Engineer: The target is FleQ, a putative transcriptional regulator from Gammaproteobacteria.

Target sequence: MDHFQDNADAPQALPPEGVNLKEMLADLEVNMISQALEAQGGIVARAADMLGMRRTTLVEKMRKYNLQR

Starting nanobody: QVQLQESGGGLVQPGGSLRLSCAASGRTDSIRSASWFRQAPGKEREFVAVALYADGSTFYADSVQGRFTVSRDDAKNTVYLQMNSLKPEDTAVYYCAINSLLSSDTYITYWGQGTQVTVSA

A model of the two together, with the target as the first chain:
Amino acid sequence: MDHFQDNADAPQALPPEGVNLKEMLADLEVNMISQALEAQGGIVARAADMLGMRRTTLVEKMRKYNLQR
Amino acid sequence: QVQLQESGGGLVQPGGSLRLSCAASGRTDSIRSASWFRQAPGKEREFVAVALYADGSTFYADSVQGRFTVSRDDAKNTVYLQMNSLKPEDTAVYYCAINSLLSSDTYITYWGQGTQVTVSA
Repeated sequence: MDHFQDNADAPQALPPEGVNLKEMLADLEVNMISQALEAQGGIVARAADMLGMRRTTLVEKMRKYNLQR
Repeated sequence: QVQLQESGGGLVQPGGSLRLSCAASGRTDSIRSASWFRQAPGKEREFVAVALYADGSTFYADSVQGRFTVSRDDAKNTVYLQMNSLKPEDTAVYYCAINSLLSSDTYITYWGQGTQVTVSA
């Protein structure tokens, strides 16, 4: 195990070799947007509520990542 | 393009364990994350676990935290879900989902066909 804690807590530790933070955050955000869209049947307003953001913000992020299904 | 094949589902008693596999083929070098979702009859598909490829971070739904572990075998292009301490409410079809980066600003999601997990006495 590369971290002090097992997977019981949210992972917070940086790997010793480092990470591309921009890529990691983008990949996480895309994944979370995908989760919300699946949970809400693709209804953007409801997915945005689930993600704690305004609908217009989610639309901007979907365009930013050019999400393809 | 990425093709996904899940396996490892089945019937198990409460308290038991199963390991699901998601074998990826095709353009596997573009994969940015691998996730597990599940869908019980009459319910919406819900997130279970994800592995991010950039830093190896993993995240879990609250309902499975501490019982399920996602892991990768990069030599086999396979993602696993180890499920321990299984409960009847874990009964569902489990899906593998891959987020891939096709170009500098385009993400696409690929889905497997699913594998049934049934937890009953």

Analyst: The complexes are modeled and the binding outcomes are predicted from them, so neither is a measurement.

Engineer: With each chain numbered sequentially, the first step makes L52I and D55Y in the binder's CDR2. Does that improve binding?

Analyst: Yes, predicted binding improves, and this becomes the running best. Binder position 52 trades target L28 for N31. D55 rested against target M24 alone, whereas Y55 also reaches V19 in a target loop. An aromatic ring plausibly suits those nonpolar side chains better than a carboxylate, though either change could be responsible. Elsewhere, CDR3 gains contacts with target V30, K64 and Y65 and loses some with N66 and Q68.

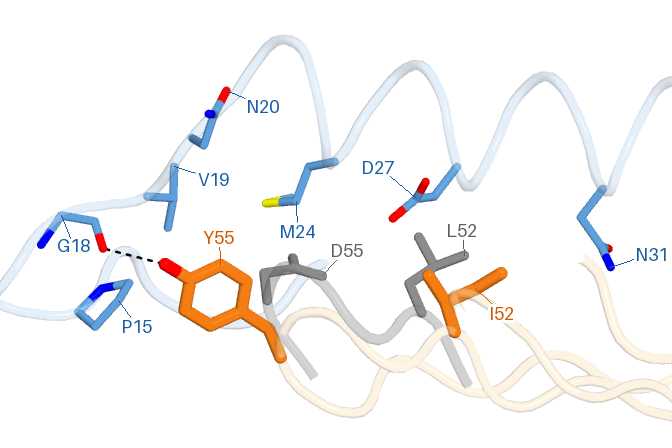
L52I and D55Y, with old side chains in gray, new ones in orange, and target residues including V19, M24 and N31 in blue. In every panel, a dashed line is a polar contact in that particular model; the text goes by what most predictions agree on, which may be fewer bonds.

Engineer: Does I52L with Y55T bring about stronger binding than that of the running best?

Analyst: No, predicted binding weakens. Binder L52 returns from target N31 to L28, and T55 keeps target M24 but misses V19. The binder also shifts, separating its F59 from target L28 and its D105 from target Y65. Threonine may be too small to replace the ring, but its effect is mixed with that of the reversal at 52.

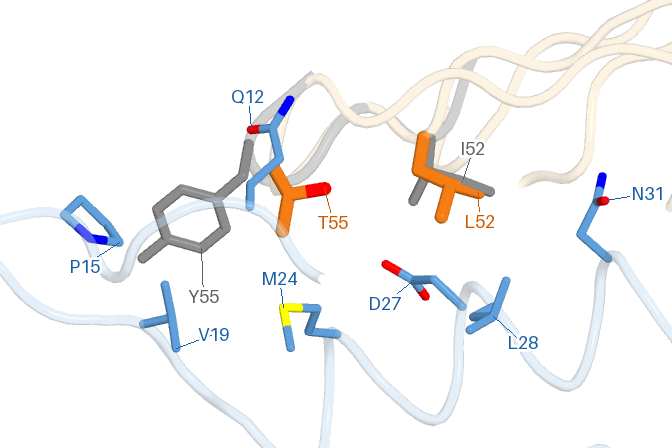
I52L and Y55T beside target V19, M24, L28 and N31.

Engineer: In what direction, if any, would I52S with G56L move binding?

Analyst: Sharply downward in the prediction, with no reliable placement of the binder. In the running best, I52 lies against target N31 and G56 only grazes target H3. Serine offers less packing surface, and leucine may restrict a loop shape that glycine allows, but both explanations are inferences.

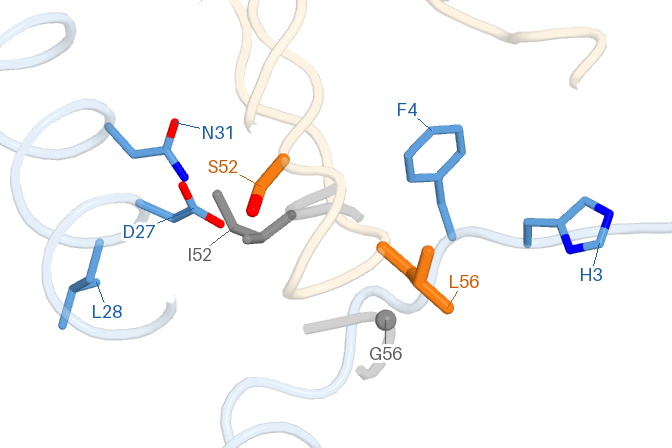
I52S and G56L with target H3, F4, L28 and N31.

Engineer: Does S33G in CDR1, together with G56N, improve binding?

Analyst: No, it makes predicted binding far worse, and the complex becomes uncertain. Binder S33 only brushes target N31, as G56 does H3, so lost contacts explain little. Adding a glycine to one loop and removing one from another may disturb their shapes.

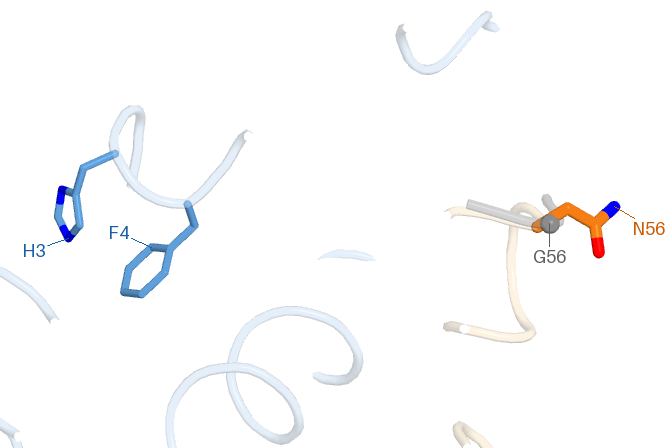
G56N near target H3 and F4.

Engineer: Does Y55I, with N99I in CDR3, give stronger binding than the running best?

Analyst: No; predicted binding is about the same, so neither change is kept. Binder I55 holds target M24 and exchanges V19 for L28, while I99 adds target N31 to the V30 contact that asparagine made. Among other adjustments, binder R45 gains a salt bridge to target E38, while binder F37, V50 and F59 lose packing. The gains and losses may cancel.

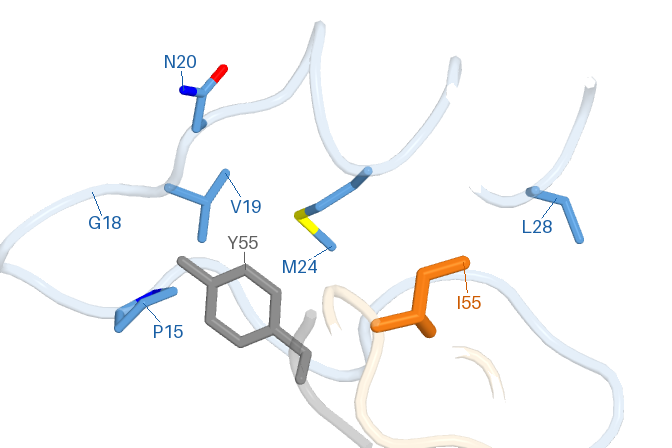
Y55I among target V19, M24 and L28.

Engineer: Which way, if any, would D105R with Y107F in CDR3 move binding?

Analyst: Far downward, by the prediction, leaving no dependable pose. Binder D105 had rested on target K64 and Y65, and arginine could be repelled by that lysine. Binder Y107 had hydrogen-bonded to target D27, which phenylalanine's side chain cannot do. This step cannot separate the two effects.

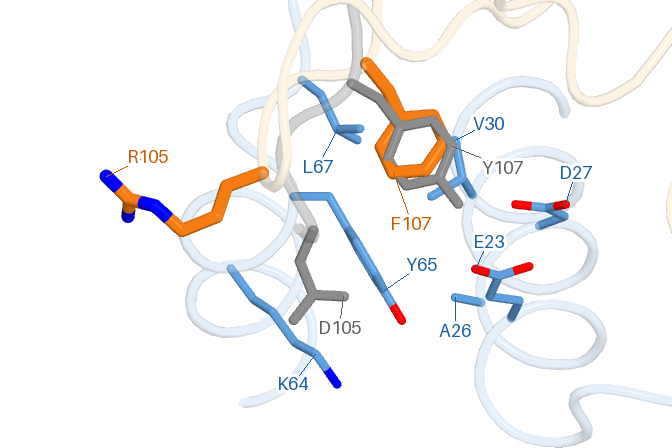
D105R and Y107F with target D27, V30, K64 and Y65.

Engineer: Does Y107L alone improve binding?

Analyst: No, predicted binding is much worse, and the binder's position is unresolved. Its Y107 packs against target V30 and Y65, hydrogen-bonds to D27, and makes backbone hydrogen bonds with Y65 and N66. Leucine is still hydrophobic but has neither the flat ring nor the hydroxyl, which suggests that hydrophobicity alone is insufficient here.

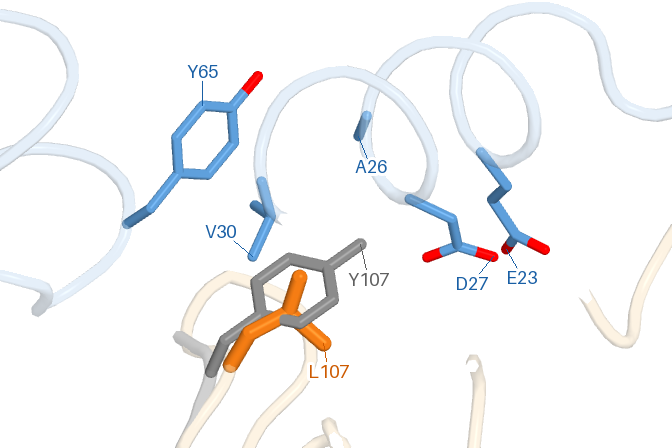
Y107L laid onto the earlier design's pose, beside target D27, V30 and Y65.

Engineer: Does Y107F by itself bring about stronger binding than the running best?

Analyst: No, predicted binding weakens greatly, again without a trustworthy complex. Phenylalanine retains the ring that lay against target V30 and Y65 and removes only the hydroxyl. That points to the hydrogen bond with target D27 as an important anchor. This change could also account for the drop seen when it accompanies D105R.

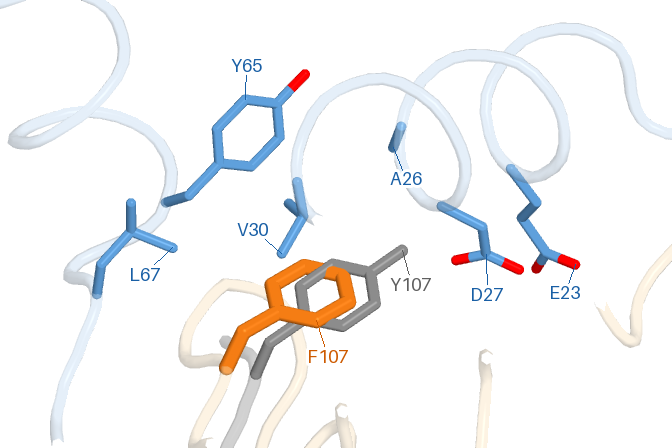
Y107F with target D27, V30, Y65 and L67.

Engineer: In what direction, if any, would Y55R with G56N move binding?

Analyst: Steeply downward in the model, which finds no convincing arrangement. Binder Y55 had covered target V19 and M24, a nonpolar patch that may suit a charged arginine poorly. G56N could also be responsible: the steps that replace this glycine all fare badly, although each includes another change.

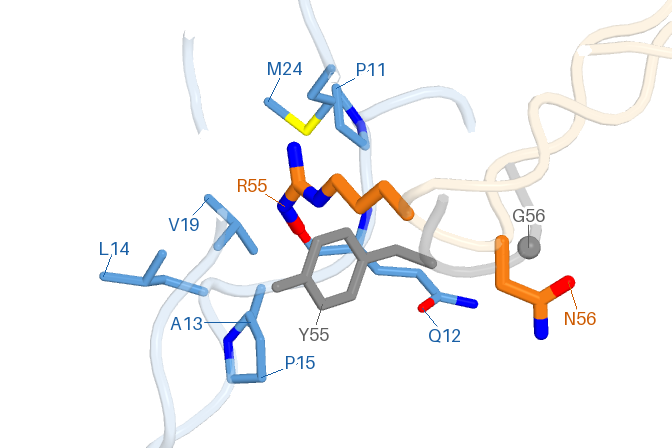
Y55R and G56N near target P15, V19 and M24.

Engineer: Does T58Y in CDR2 improve binding?

Analyst: No, it's predicted to be roughly neutral, so T58 stays. The threonine hardly meets target A8, while tyrosine packs against target F4. Meanwhile, binder I52 moves from target N31 to L28, and binder N99 loses target V30. The new aromatic contact brings no evident net benefit.

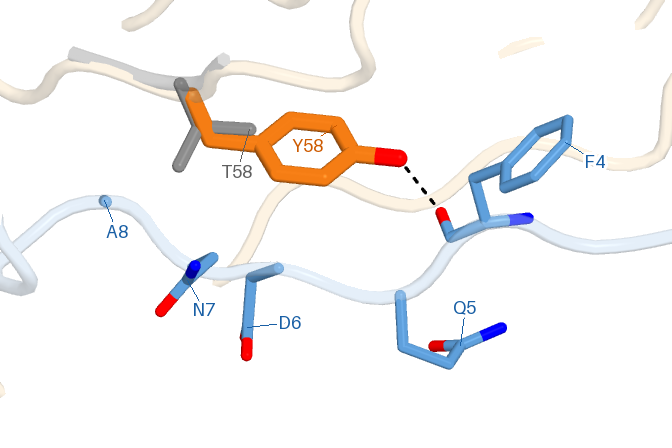
T58Y beside target F4, N7 and A8.

Engineer: Does R32K in CDR1, with D105H, give stronger binding than the running best?

Analyst: No, modeled binding is far weaker, with no clear docking position. Binder R32 had formed salt bridges with target E23 and D27. Lysine keeps the charge but lacks the broad guanidinium group that may help span both acids. Histidine also replaces the aspartate beside target K64 and Y65, so the loss cannot be assigned to R32K alone.

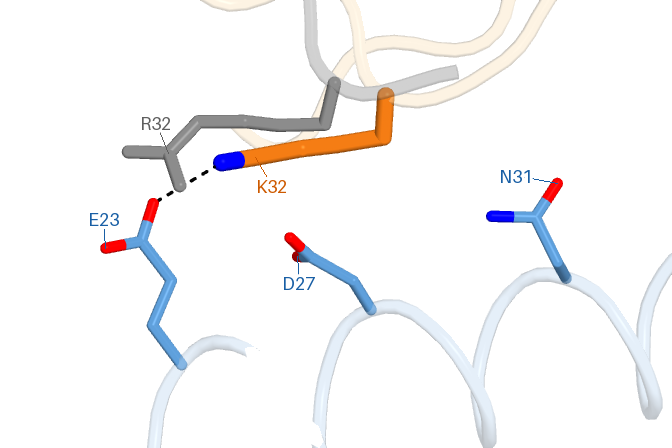
R32K with target E23, D27 and N31.

Engineer: Where, if anywhere, would N99T with Y107H move binding?

Analyst: A long way downward in the prediction, and the new contacts cannot be trusted. Binder N99 had touched target V30, while Y107 linked target D27, V30 and Y65. Histidine can form hydrogen bonds but is shorter than tyrosine and may not reach the aspartate. That fits the other replacements at 107, though N99T may contribute.

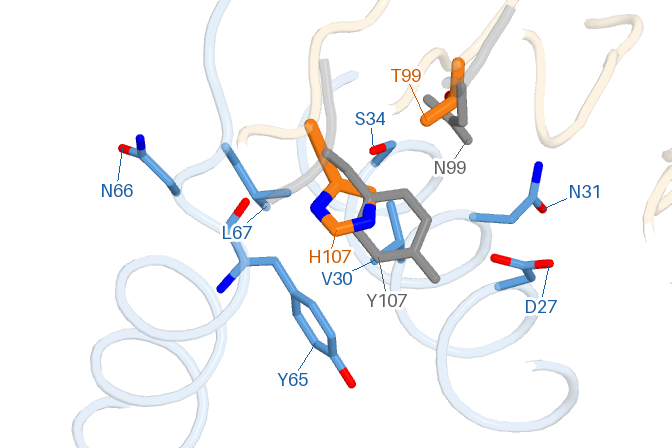
N99T and Y107H among target D27, V30, N31 and Y65.

Engineer: Does Y55D with T58P improve binding?

Analyst: No, it makes predicted binding much worse, with no settled pose. Aspartate removes the ring that covered target V19 and M24. Binder T58 had little contact to lose, only a graze of target A8, but proline could distort its backbone. The starting design docks with D55, so that residue alone may not explain the result.

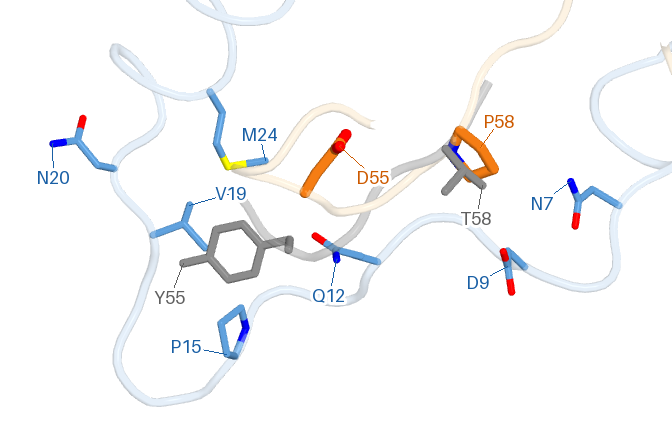
Y55D and T58P with target N7, D9, V19 and M24.

Engineer: Does S33L bring about stronger binding than the running best?

Analyst: No, computed binding weakens severely, and the binder has no credible placement. Its S33 sits just within reach of target N31, and leucine may be too bulky for that space. Glycine also fares badly here, albeit alongside G56N, so serine's polarity or its influence on loop shape may matter as well as size.

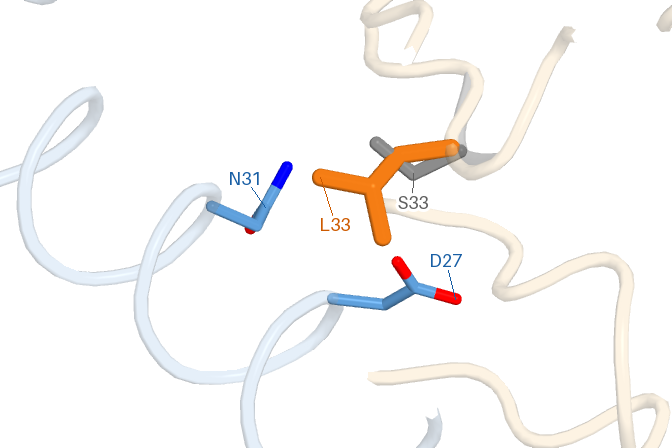
S33L laid onto the earlier design's pose, next to target D27 and N31.

Engineer: In what direction, if any, would N99I with D105G move binding?

Analyst: Upward, the model predicts, and both changes join the running best. Binder I99 packs against target V30 and N31, where asparagine reached only V30. G105 gives up the aspartate's packing on target K64 and Y65, keeping just a faint touch of Y65. Nearby, binder T106 gains a hydrogen bond to target N66 and packing on Q68, and binder Y107 swaps a backbone hydrogen bond with target N66 for one with Q68.

Glycine may let CDR3 settle along that target loop. N99I also appears in the neutral step with Y55I, but neither step isolates its effect.

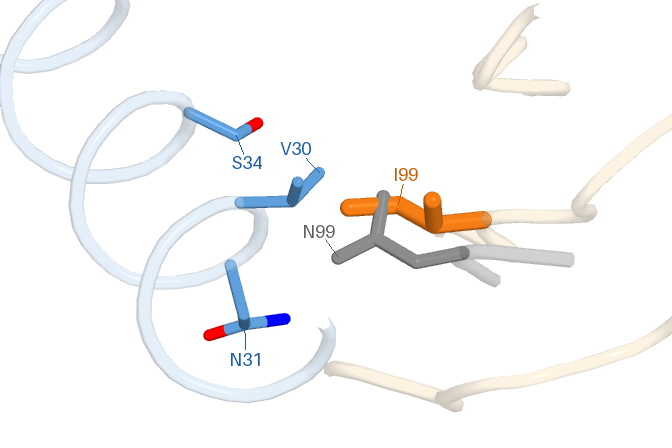
N99I beside target V30, N31 and S34.

Engineer: Does A54L in CDR2 improve binding?

Analyst: Yes, predicted binding improves, and L54 enters the running best. Alanine scarcely reached target D27, whereas leucine lies against E23 and M24 on a target helix. As the only change, it takes the credit. The longer side chain probably fills space against the methionine and the nonpolar stem of the glutamate.

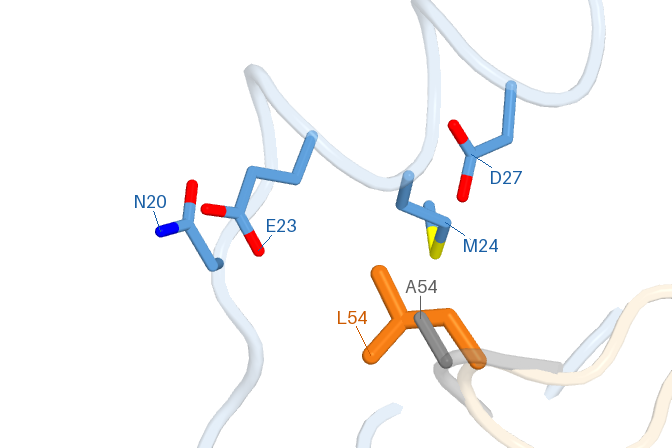
A54L with target N20, E23, M24 and D27.

Engineer: Does G105L with T106N give stronger binding than the running best?

Analyst: No, predicted binding weakens. Binder L105 packs against target K64 and Y65, where glycine made almost no contact. N106 keeps threonine's hydrogen bond to target N66 but loses its packing on N66 and Q68. Target Q68 also loses its backbone hydrogen bonds with binder Y107 and T109 and its contact with I108. That loosening seems to outweigh the new packing, whichever change causes it.

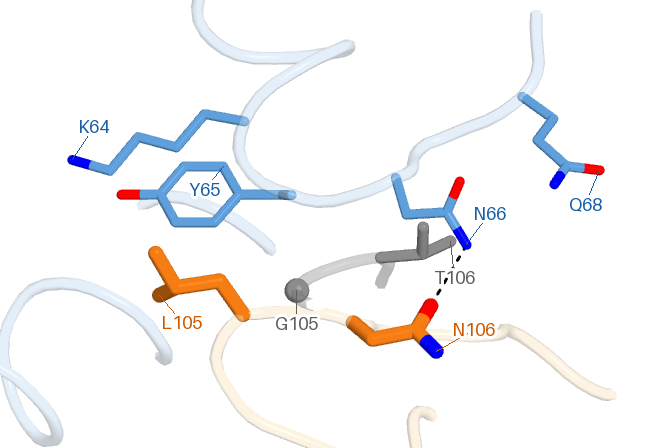
G105L and T106N beside target K64, Y65, N66 and Q68.

Engineer: Which design is best overall?

Analyst: The one carrying L52I, A54L, D55Y, N99I and D105G. It is predicted to bind far better than the start, with moderate confidence in the modeled interface.

Final nanobody: QVQLQESGGGLVQPGGSLRLSCAASGRTDSIRSASWFRQAPGKEREFVAVAIYLYGSTFYADSVQGRFTVSRDDAKNTVYLQMNSLKPEDTAVYYCAIISLLSSGTYITYWGQGTQVTVSA

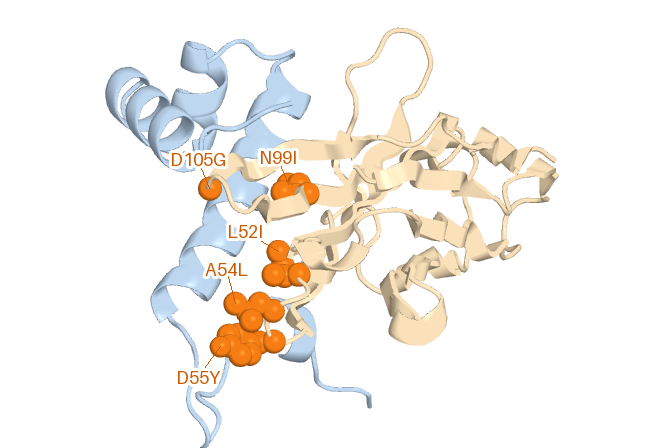
The whole final complex, with the target pale blue, the binder pale orange, and side chains that differ from the start as orange spheres.

Engineer: What does this target want from a binder?

Analyst: The predictions most clearly favor tyrosine at binder position 107, with its ring against target V30 and Y65 and its hydroxyl bonded to D27. Around it, they favor a CDR3 whose backbone pairs with target Q68, as seen with a flexible G105, a T106 bonded to target N66, and a nonpolar I99 against target V30.

In CDR2 they favor substantial hydrophobic or aromatic side chains: I52 on target L28 and N31, L54 on target E23 and M24, and Y55 on target V19 and M24. In CDR1, the best design keeps a positive R32 bridging target E23 and D27, and a small, polar S33 hydrogen-bonded to target N31. Framework aromatics F37, F47 and W111 cover target Q35 and E38, though no step tests them.

The predictions argue against replacing binder Y107, even with phenylalanine, or adding bulk at 33. Paired changes suggest, less firmly, avoiding replacements of R32 or G56, charge at 55 and proline at 58. Extra packing appears to be a poor trade when it costs the backbone pairing with target Q68.